The starting design was a 63-residue minibinder directed at a cell division protein from Leptospiraceae. It could not be placed on the target with any confidence, so its contacts were unknown. All structures and binding changes described here came from a computational model, and none was measured.

Target sequence: MTKKATVSHKPARNLTEYGAISTVLGKETSFSGILNFRKPLEISGQFQGEIESEGFLLISEGAKVKANIKAGTVIVGGEITGNVIATQRLEMLPSGKVNGNIKTAKLQIADGVVFEGNCEMILPNKD

Starting binder sequence: SEYNVYVEVDSNGNVWIYLINKDDPDGFLWLRPNGVTPENFDLDDFLRQYGFDRVYTVHPLLQ

Predicted structure:
Amino acid sequence: MTKKATVSHKPARNLTEYGAISTVLGKETSFSGILNFRKPLEISGQFQGEIESEGFLLISEGAKVKANIKAGTVIVGGEITGNVIATQRLEMLPSGKVNGNIKTAKLQIADGVVFEGNCEMILPNKD
Amino acid sequence: SEYNVYVEVDSNGNVWIYLINKDDPDGFLWLRPNGVTPENFDLDDFLRQYGFDRVYTVHPLLQ
Repeated sequence: MTKKATVSHKPARNLTEYGAISTVLGKETSFSGILNFRKPLEISGQFQGEIESEGFLLISEGAKVKANIKAGTVIVGGEITGNVIATQRLEMLPSGKVNGNIKTAKLQIADGVVFEGNCEMILPNKD
Repeated sequence: SEYNVYVEVDSNGNVWIYLINKDDPDGFLWLRPNGVTPENFDLDDFLRQYGFDRVYTVHPLLQ
């Protein structure tokens, strides 16, 4: 017998610059483990473990993430403890906090960001 | 967006949950929660913890 269910998430905010969010892990969420995804994802709750993707990741204000993160674009409005690899772009919003090392091809930091750690830039590979 | 939920157990006993967008085959989440075994896994608790109110479940294993 198949149990029917519908998973529905509204976009957390007007994110025209970030594209439409496909999935939101809400404020009441507390996950520990491995997360992989492809379409734009927002984390508003607590996360611990590893995040691996080539896609767009939004860590919204209020989120607390203790993880090593690899994604294409990472937008940080909440708090991250761990290492972040944003292969295309890392953007830190005014409420953003990062404690750990970051590596990215493009870095945008707003006023008010708290960052402690090392930053390494990914440069185009020219031979 | 509505998702199909697939729950699988690998050969090492790890529980994997796939959330696949019904309207976009590339829109999926692939989750391996820590501390979860087939014996202690509760789908309703999992979905509630991650903010999923309703889930269309397709199980590869009989319940």

## Mutant 1: L31D

Leu31, in the binder's third strand, had no assignable contacts. When L31D was applied, predicted binding went down, and the mutation was dropped. The placement remained uncertain, though aspartate is charged and a poor strand former, and either property may have hurt.

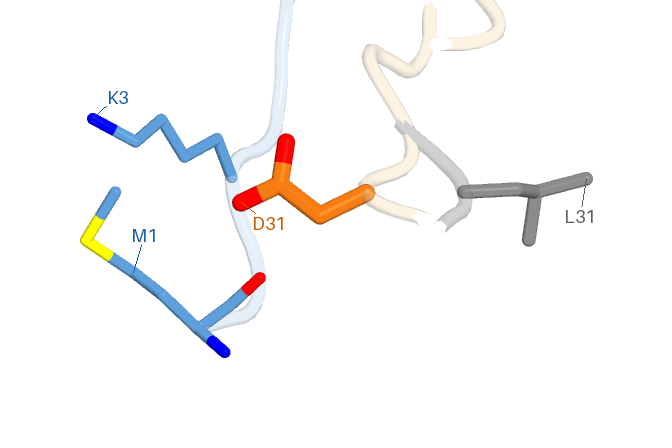
L31D near target Met1 and Lys3, with the old binder laid onto the new pose, the old side chain gray, the new one orange and target residues blue. The close-ups each come from a single predicted structure, whose polar contacts are dashed; some don't hold up in repeat predictions, and the text doesn't count them.

## Mutant 2: L31P

The same leucine was next changed to proline. With L31P, modelled binding came out weaker than for the starting design, so leucine stayed. No reliable pose emerged, but proline lacks a backbone NH and may have disrupted the strand.

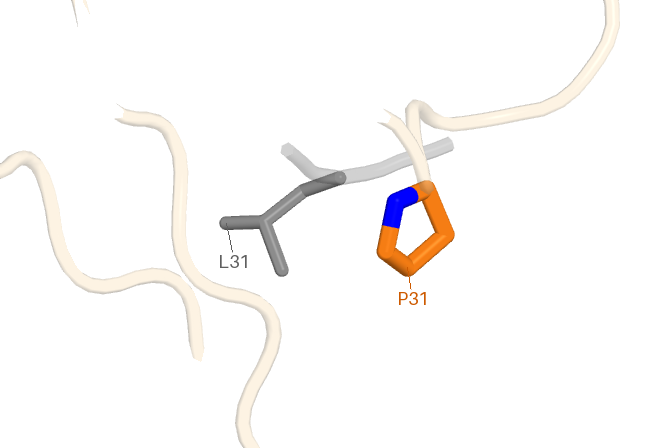
L31P, with the old binder laid onto the new pose and no target residue close enough to draw.

## Mutant 3: N21Y

Asn21 lay in the binder's second strand, its partners unknown. In a word, the prediction for N21Y was neutral. The complex was still too uncertain to interpret, and tyrosine was not kept.

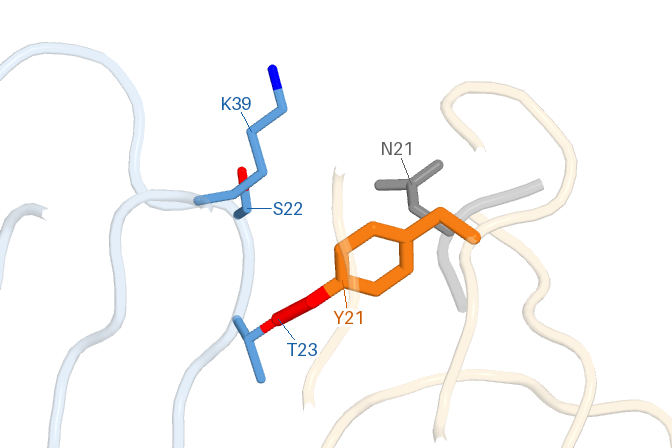
N21Y with target Ser22, Thr23 and Lys39.

## Mutant 4: Y3T

Tyr3, in the binder's first strand, likewise had no known partners. Relative to the starting design, Y3T was predicted to disfavor complex formation and was discarded. There were no dependable contacts to explain why.

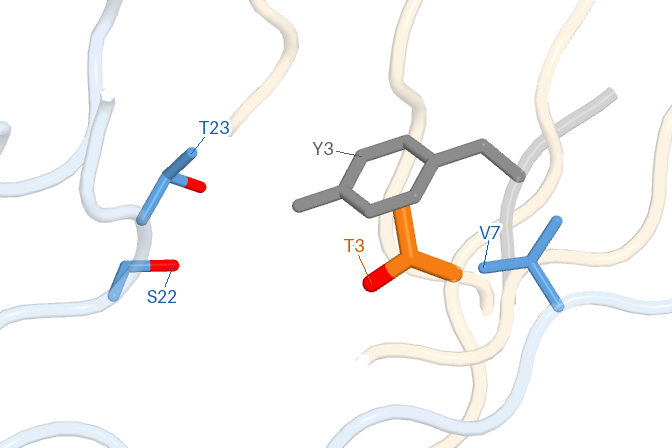
Y3T with target Val7, Ser22 and Thr23.

## Mutant 5: Y50I

Tyr50 sat in the binder's first helix, with no contacts established. When Y50I was applied, predicted binding rose sharply, making this the best design so far.

The binder now had a credible pose, in which Ile50 rested against target Phe31 and its backbone hydrogen-bonded to target Thr29. The smaller hydrophobic side chain may have let the helix settle where tyrosine did not fit.

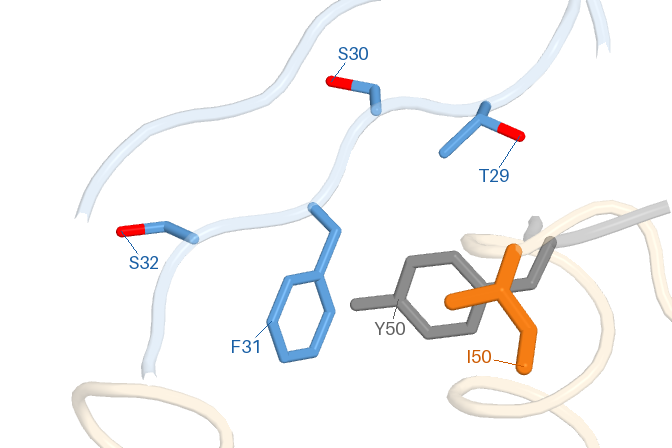
Y50I with target Thr29, Ser30, Phe31 and Ser32.

## Mutant 6: L31M

In that pose, binder Leu31 lay against target Phe31 and Leu35. With L31M, computed binding came out stronger than for the best design so far, and the mutation was carried forward.

Met31 touched the same residues while the binder shifted. Flexible methionine probably fitted this nonpolar patch more comfortably, and unlike aspartate or proline it combined hydrophobicity with a normal strand backbone.

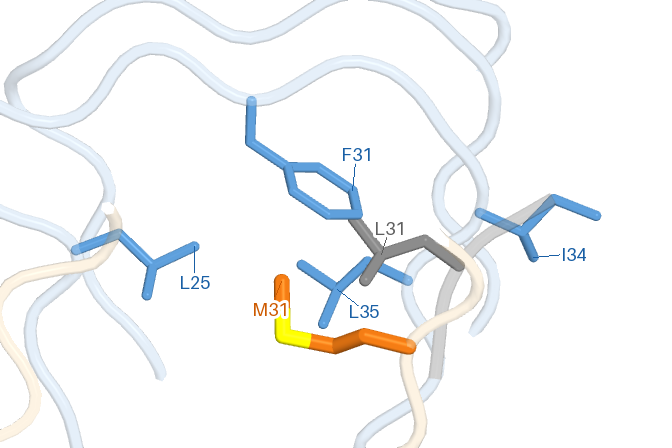
L31M with target Leu25, Phe31, Ile34 and Leu35.

## Mutant 7: R32L

Arg32, in the binder's third strand, packed against target Ile34 and shared a backbone hydrogen bond with it. The predicted verdict on R32L was much worse, and arginine stayed.

The mutant no longer had a well-defined placement. Leucine can make the same backbone bond, so the arginine side chain presumably helped hold this pairing in place.

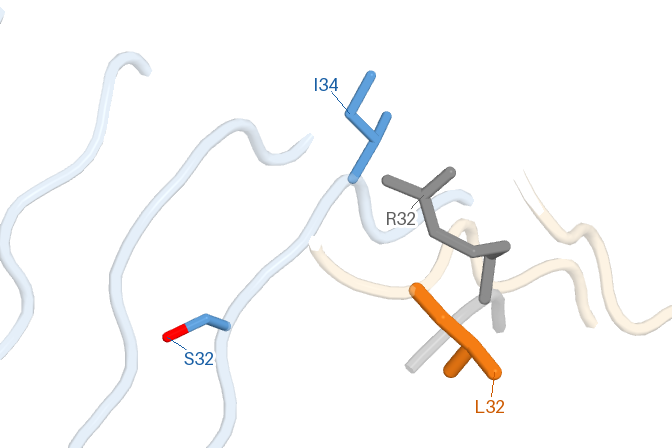
R32L with target Ser32 and Ile34.

## Mutant 8: F46M

Phe46 reached from the binder's first helix to target Phe31. Relative to the best design so far, F46M was predicted to strongly disfavor complex formation and was rejected.

Met46 still touched that residue, so a lost contact was not the explanation. The fit between two aromatic rings may have been hard for a flexible chain to reproduce.

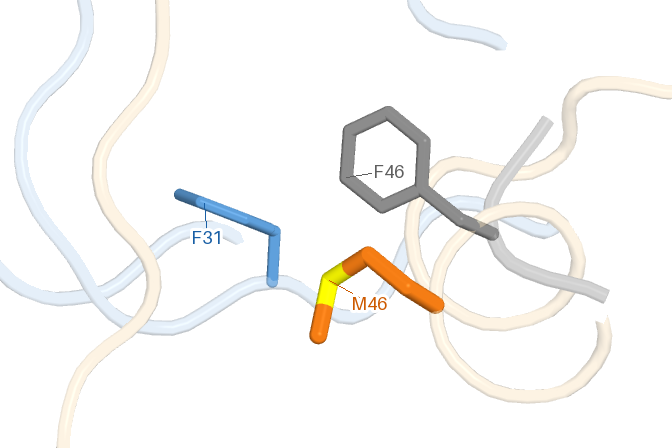
F46M with target Phe31.

## Mutant 9: G51L

Binder Gly51, in the loop after the helix, made no consistent contact with the target. When G51L was applied, predicted binding fell steeply, so glycine was retained.

Leu51 found no lasting partner either, and the binder moved. Glycine allows backbone angles that are costly for leucine, and the turn out of the helix may have needed them.

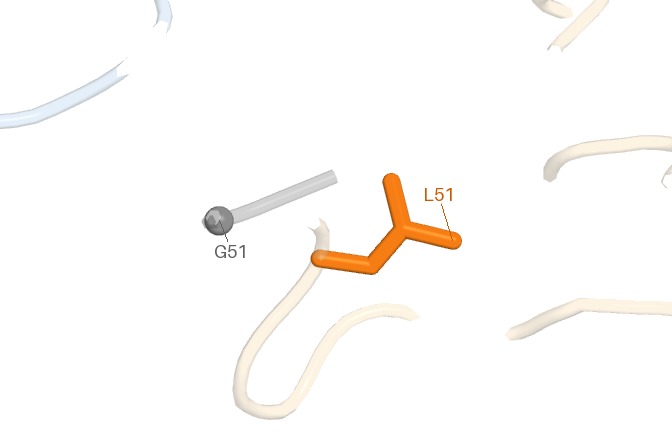
G51L, with no target residue close enough to draw.

## Mutant 10: G27E

Gly27, early in the binder's third strand, only grazed target Lys39. With G27E, modelled binding came out stronger, and this mutant became the best design so far.

The pose adjusted, and Glu27 lay against target Ser22 and Lys39. A side chain here probably supplied contact that glycine could not. Its negative charge may also have suited the lysine, although no salt bridge between them was seen.

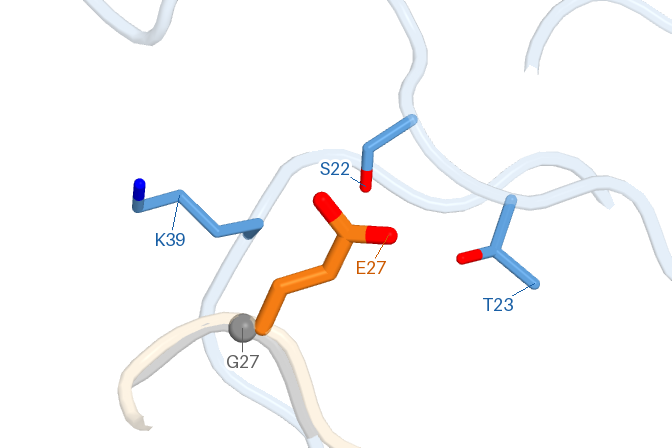
G27E with target Ser22, Thr23 and Lys39.

## Mutant 11: N34L

Binder Asn34, in the loop after the third strand, lay against target Ser32 and held it through both a backbone and a side-chain hydrogen bond. Summed up briefly, the prediction for N34L was far worse, and it was dropped.

Leu34 kept the packing and backbone bond, but its side chain could not hydrogen-bond to the serine. That loss likely outweighed a new contact between binder Asp26 and target Lys39.

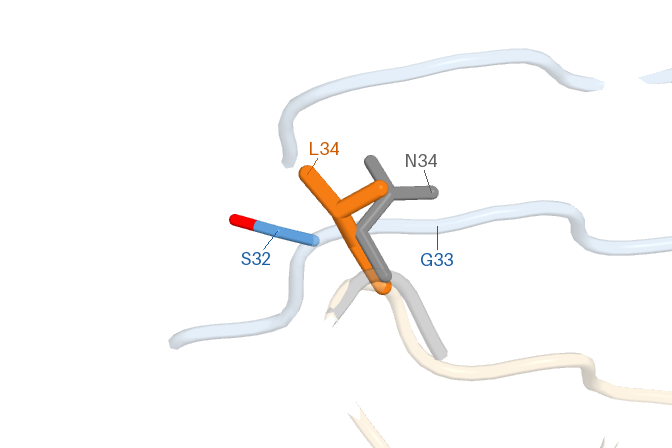
N34L with target Ser32 and Gly33.

## Mutant 12: W30I

Trp30, in the binder's third strand, leaned on target Asn36 and paired with it backbone to backbone. Relative to the best design so far, W30I was predicted to favor complex formation, and it was kept.

Ile30 retained only the backbone bond. Binder Trp16 also lost contact with target Ile34, as did binder Ile50 with target Phe31, so the contacts did not explain the gain. Isoleucine, being beta-branched, favors strands and may have steadied the pairing.

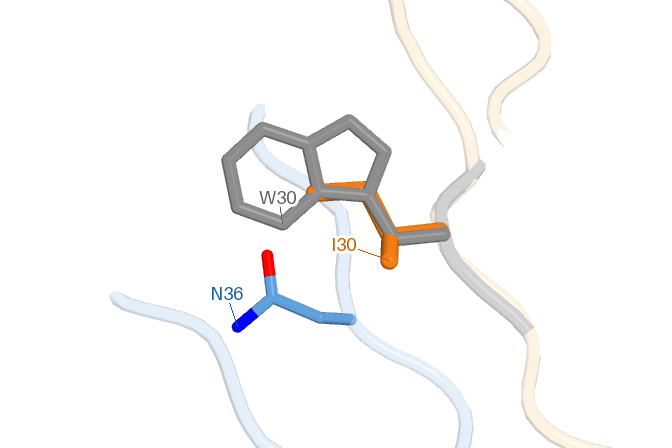
W30I with target Asn36.

## Mutant 13: Q49T

Gln49, in the binder's first helix, brushed target Thr29 and Ser30. When Q49T was applied, predicted binding stayed flat, and the mutation was not adopted. Thr49 made the same faint contacts, suggesting a peripheral position.

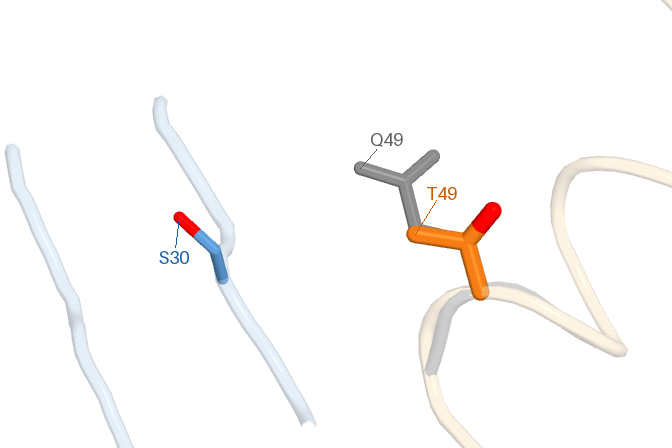
Q49T with target Ser30, the old binder laid onto the new pose.

## Mutant 14: E27D

Binder Glu27, which touched target Ser22 and Lys39, was shortened by one carbon. With E27D, computed binding came out about equal to the best design so far, and glutamate stayed.

Asp27 still met the lysine and hydrogen-bonded to the serine, while binder Ile50 lost its bond to target Thr29. Either acidic side chain appeared to serve here.

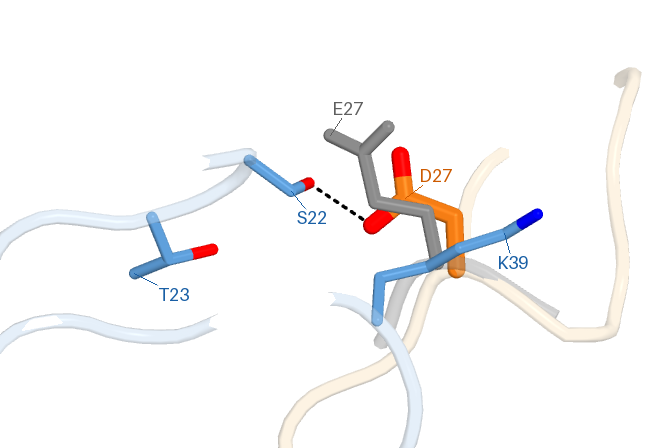
E27D with target Ser22, Thr23 and Lys39.

## Mutant 15: D26Q

Asp26, in a binder loop, lay against target Arg38 and formed a salt bridge with it. In a word, the modelled effect of D26Q was neutral, and aspartate remained.

Gln26 kept the packing and made a hydrogen bond to the arginine, which apparently compensated for the lost charge pair.

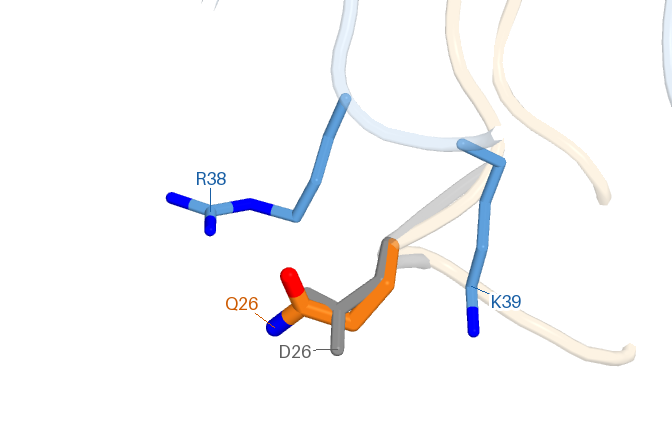
D26Q with target Arg38 and Lys39, the old binder laid onto the new pose.

## Mutant 16: N34D

Binder Asn34, still packed and hydrogen-bonded against target Ser32, was changed to aspartate. Relative to the best design so far, N34D was predicted to leave complex formation essentially unaffected, and it was not carried forward.

Asp34 preserved those contacts and added a hydrogen bond to the backbone of target Gly33. Set beside N34L, this suggested that a short hydrogen-bonding side chain mattered more than its charge.

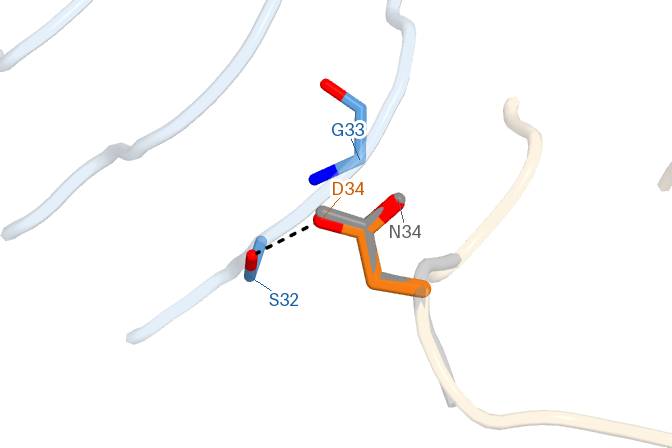
N34D with target Ser32 and Gly33, the old binder laid onto the new pose.

## Mutant 17: Q49S

Binder Gln49, in light contact with target Thr29 and Ser30, was trimmed to serine. When Q49S was applied, expected binding held level, so glutamine stayed. Ser49 skimmed the same residues as threonine had, again implying that this side chain contributed little.

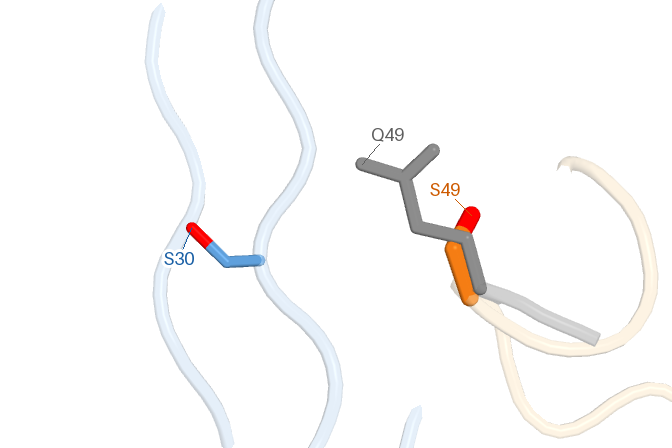
Q49S with target Ser30.

## Mutant 18: G51L

With G27E/W30I now in place, binder Gly51 just reached target Thr29. With G51L in this setting, predicted binding came out weaker than for the best design so far, and it was rejected.

Leu51 had no stable partner, and the binder shifted. Its Leu29 gained contact with target Leu41, but its Phe28 left target Asn36 and its Ile50 lost the bond to target Thr29. A penalty in both backgrounds supported the idea that this turn needed glycine.

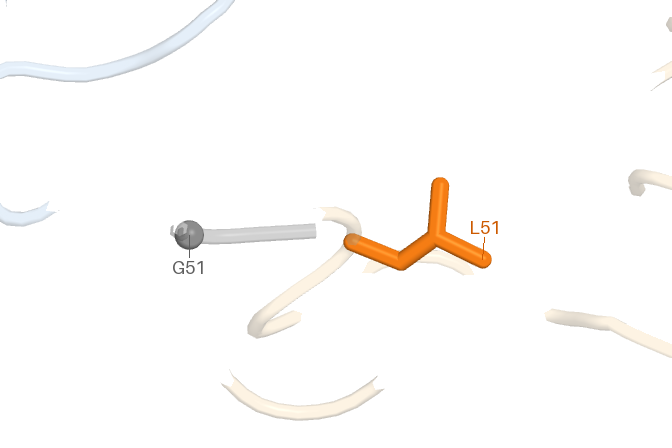
G51L, with the old binder laid onto the new pose and no target residue near enough to draw.

## Mutant 19: P33N

Pro33, at the end of the binder's third strand, rested on target Phe31. In a word, the prediction for P33N was worse, and proline was kept.

Asn33 still touched the phenylalanine. Binder Asn34 gained contact with target Gly33 but lost its side-chain bond to target Ser32, and binder Ile50 lost its bond to target Thr29. E27D had tolerated the latter loss, so proline's rigidity may have mattered mainly for aiming its neighbor at the serine.

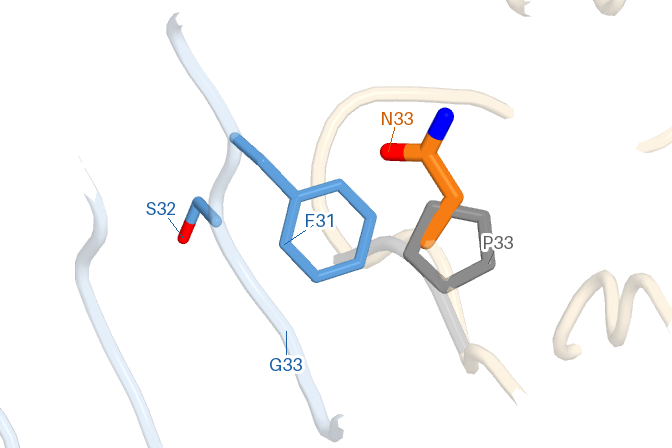
P33N with target Phe31, Ser32 and Gly33.

## The best design and what the target favored

The best design carried G27E/W30I/L31M/Y50I. Its predicted binding ranked far above that of the start, and its interface was modelled with confidence.

Final binder sequence: SEYNVYVEVDSNGNVWIYLINKDDPDEFLIMRPNGVTPENFDLDDFLRQIGFDRVYTVHPLLQ

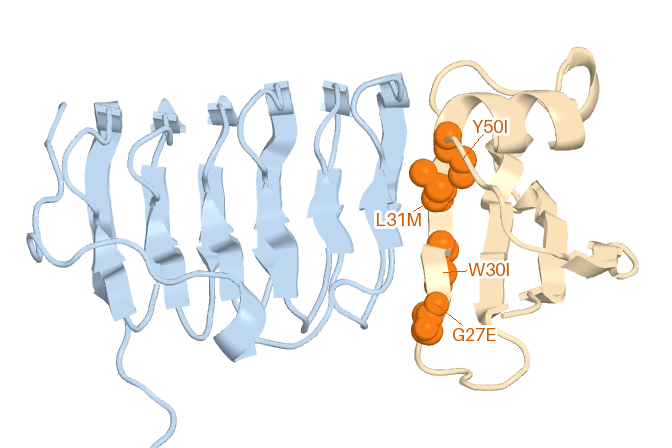
The final complex, with the target pale blue, the binder pale orange and the side chains that differ from the start as orange spheres.

The predictions favored a binder that paired its third strand with a target strand, through backbone bonds from binder positions 30, 32 and 34 to target Asn36, Ile34 and Ser32. Along this stretch they preferred isoleucine to tryptophan at 30, arginine at 32, proline at 33, and asparagine or aspartate at 34.

They also favored nonpolar cover for target Phe31 and Leu35, with methionine at binder position 31 and an aromatic ring at 46, alongside a compact isoleucine at 50 and glycine at 51. Binder Phe28 and Leu29 added packing but were never varied. Near target Arg38 and Lys39, polar side chains suited the binder: aspartate or glutamine at 26, and either acid at 27. Binder position 49 tolerated each polar residue tried.

The binder changes to avoid, by these predictions, were above all leucine at 32, 34 or 51, methionine at 46 and a return to tyrosine at 50, followed by aspartate or proline at 31, asparagine at 33 and threonine at 3.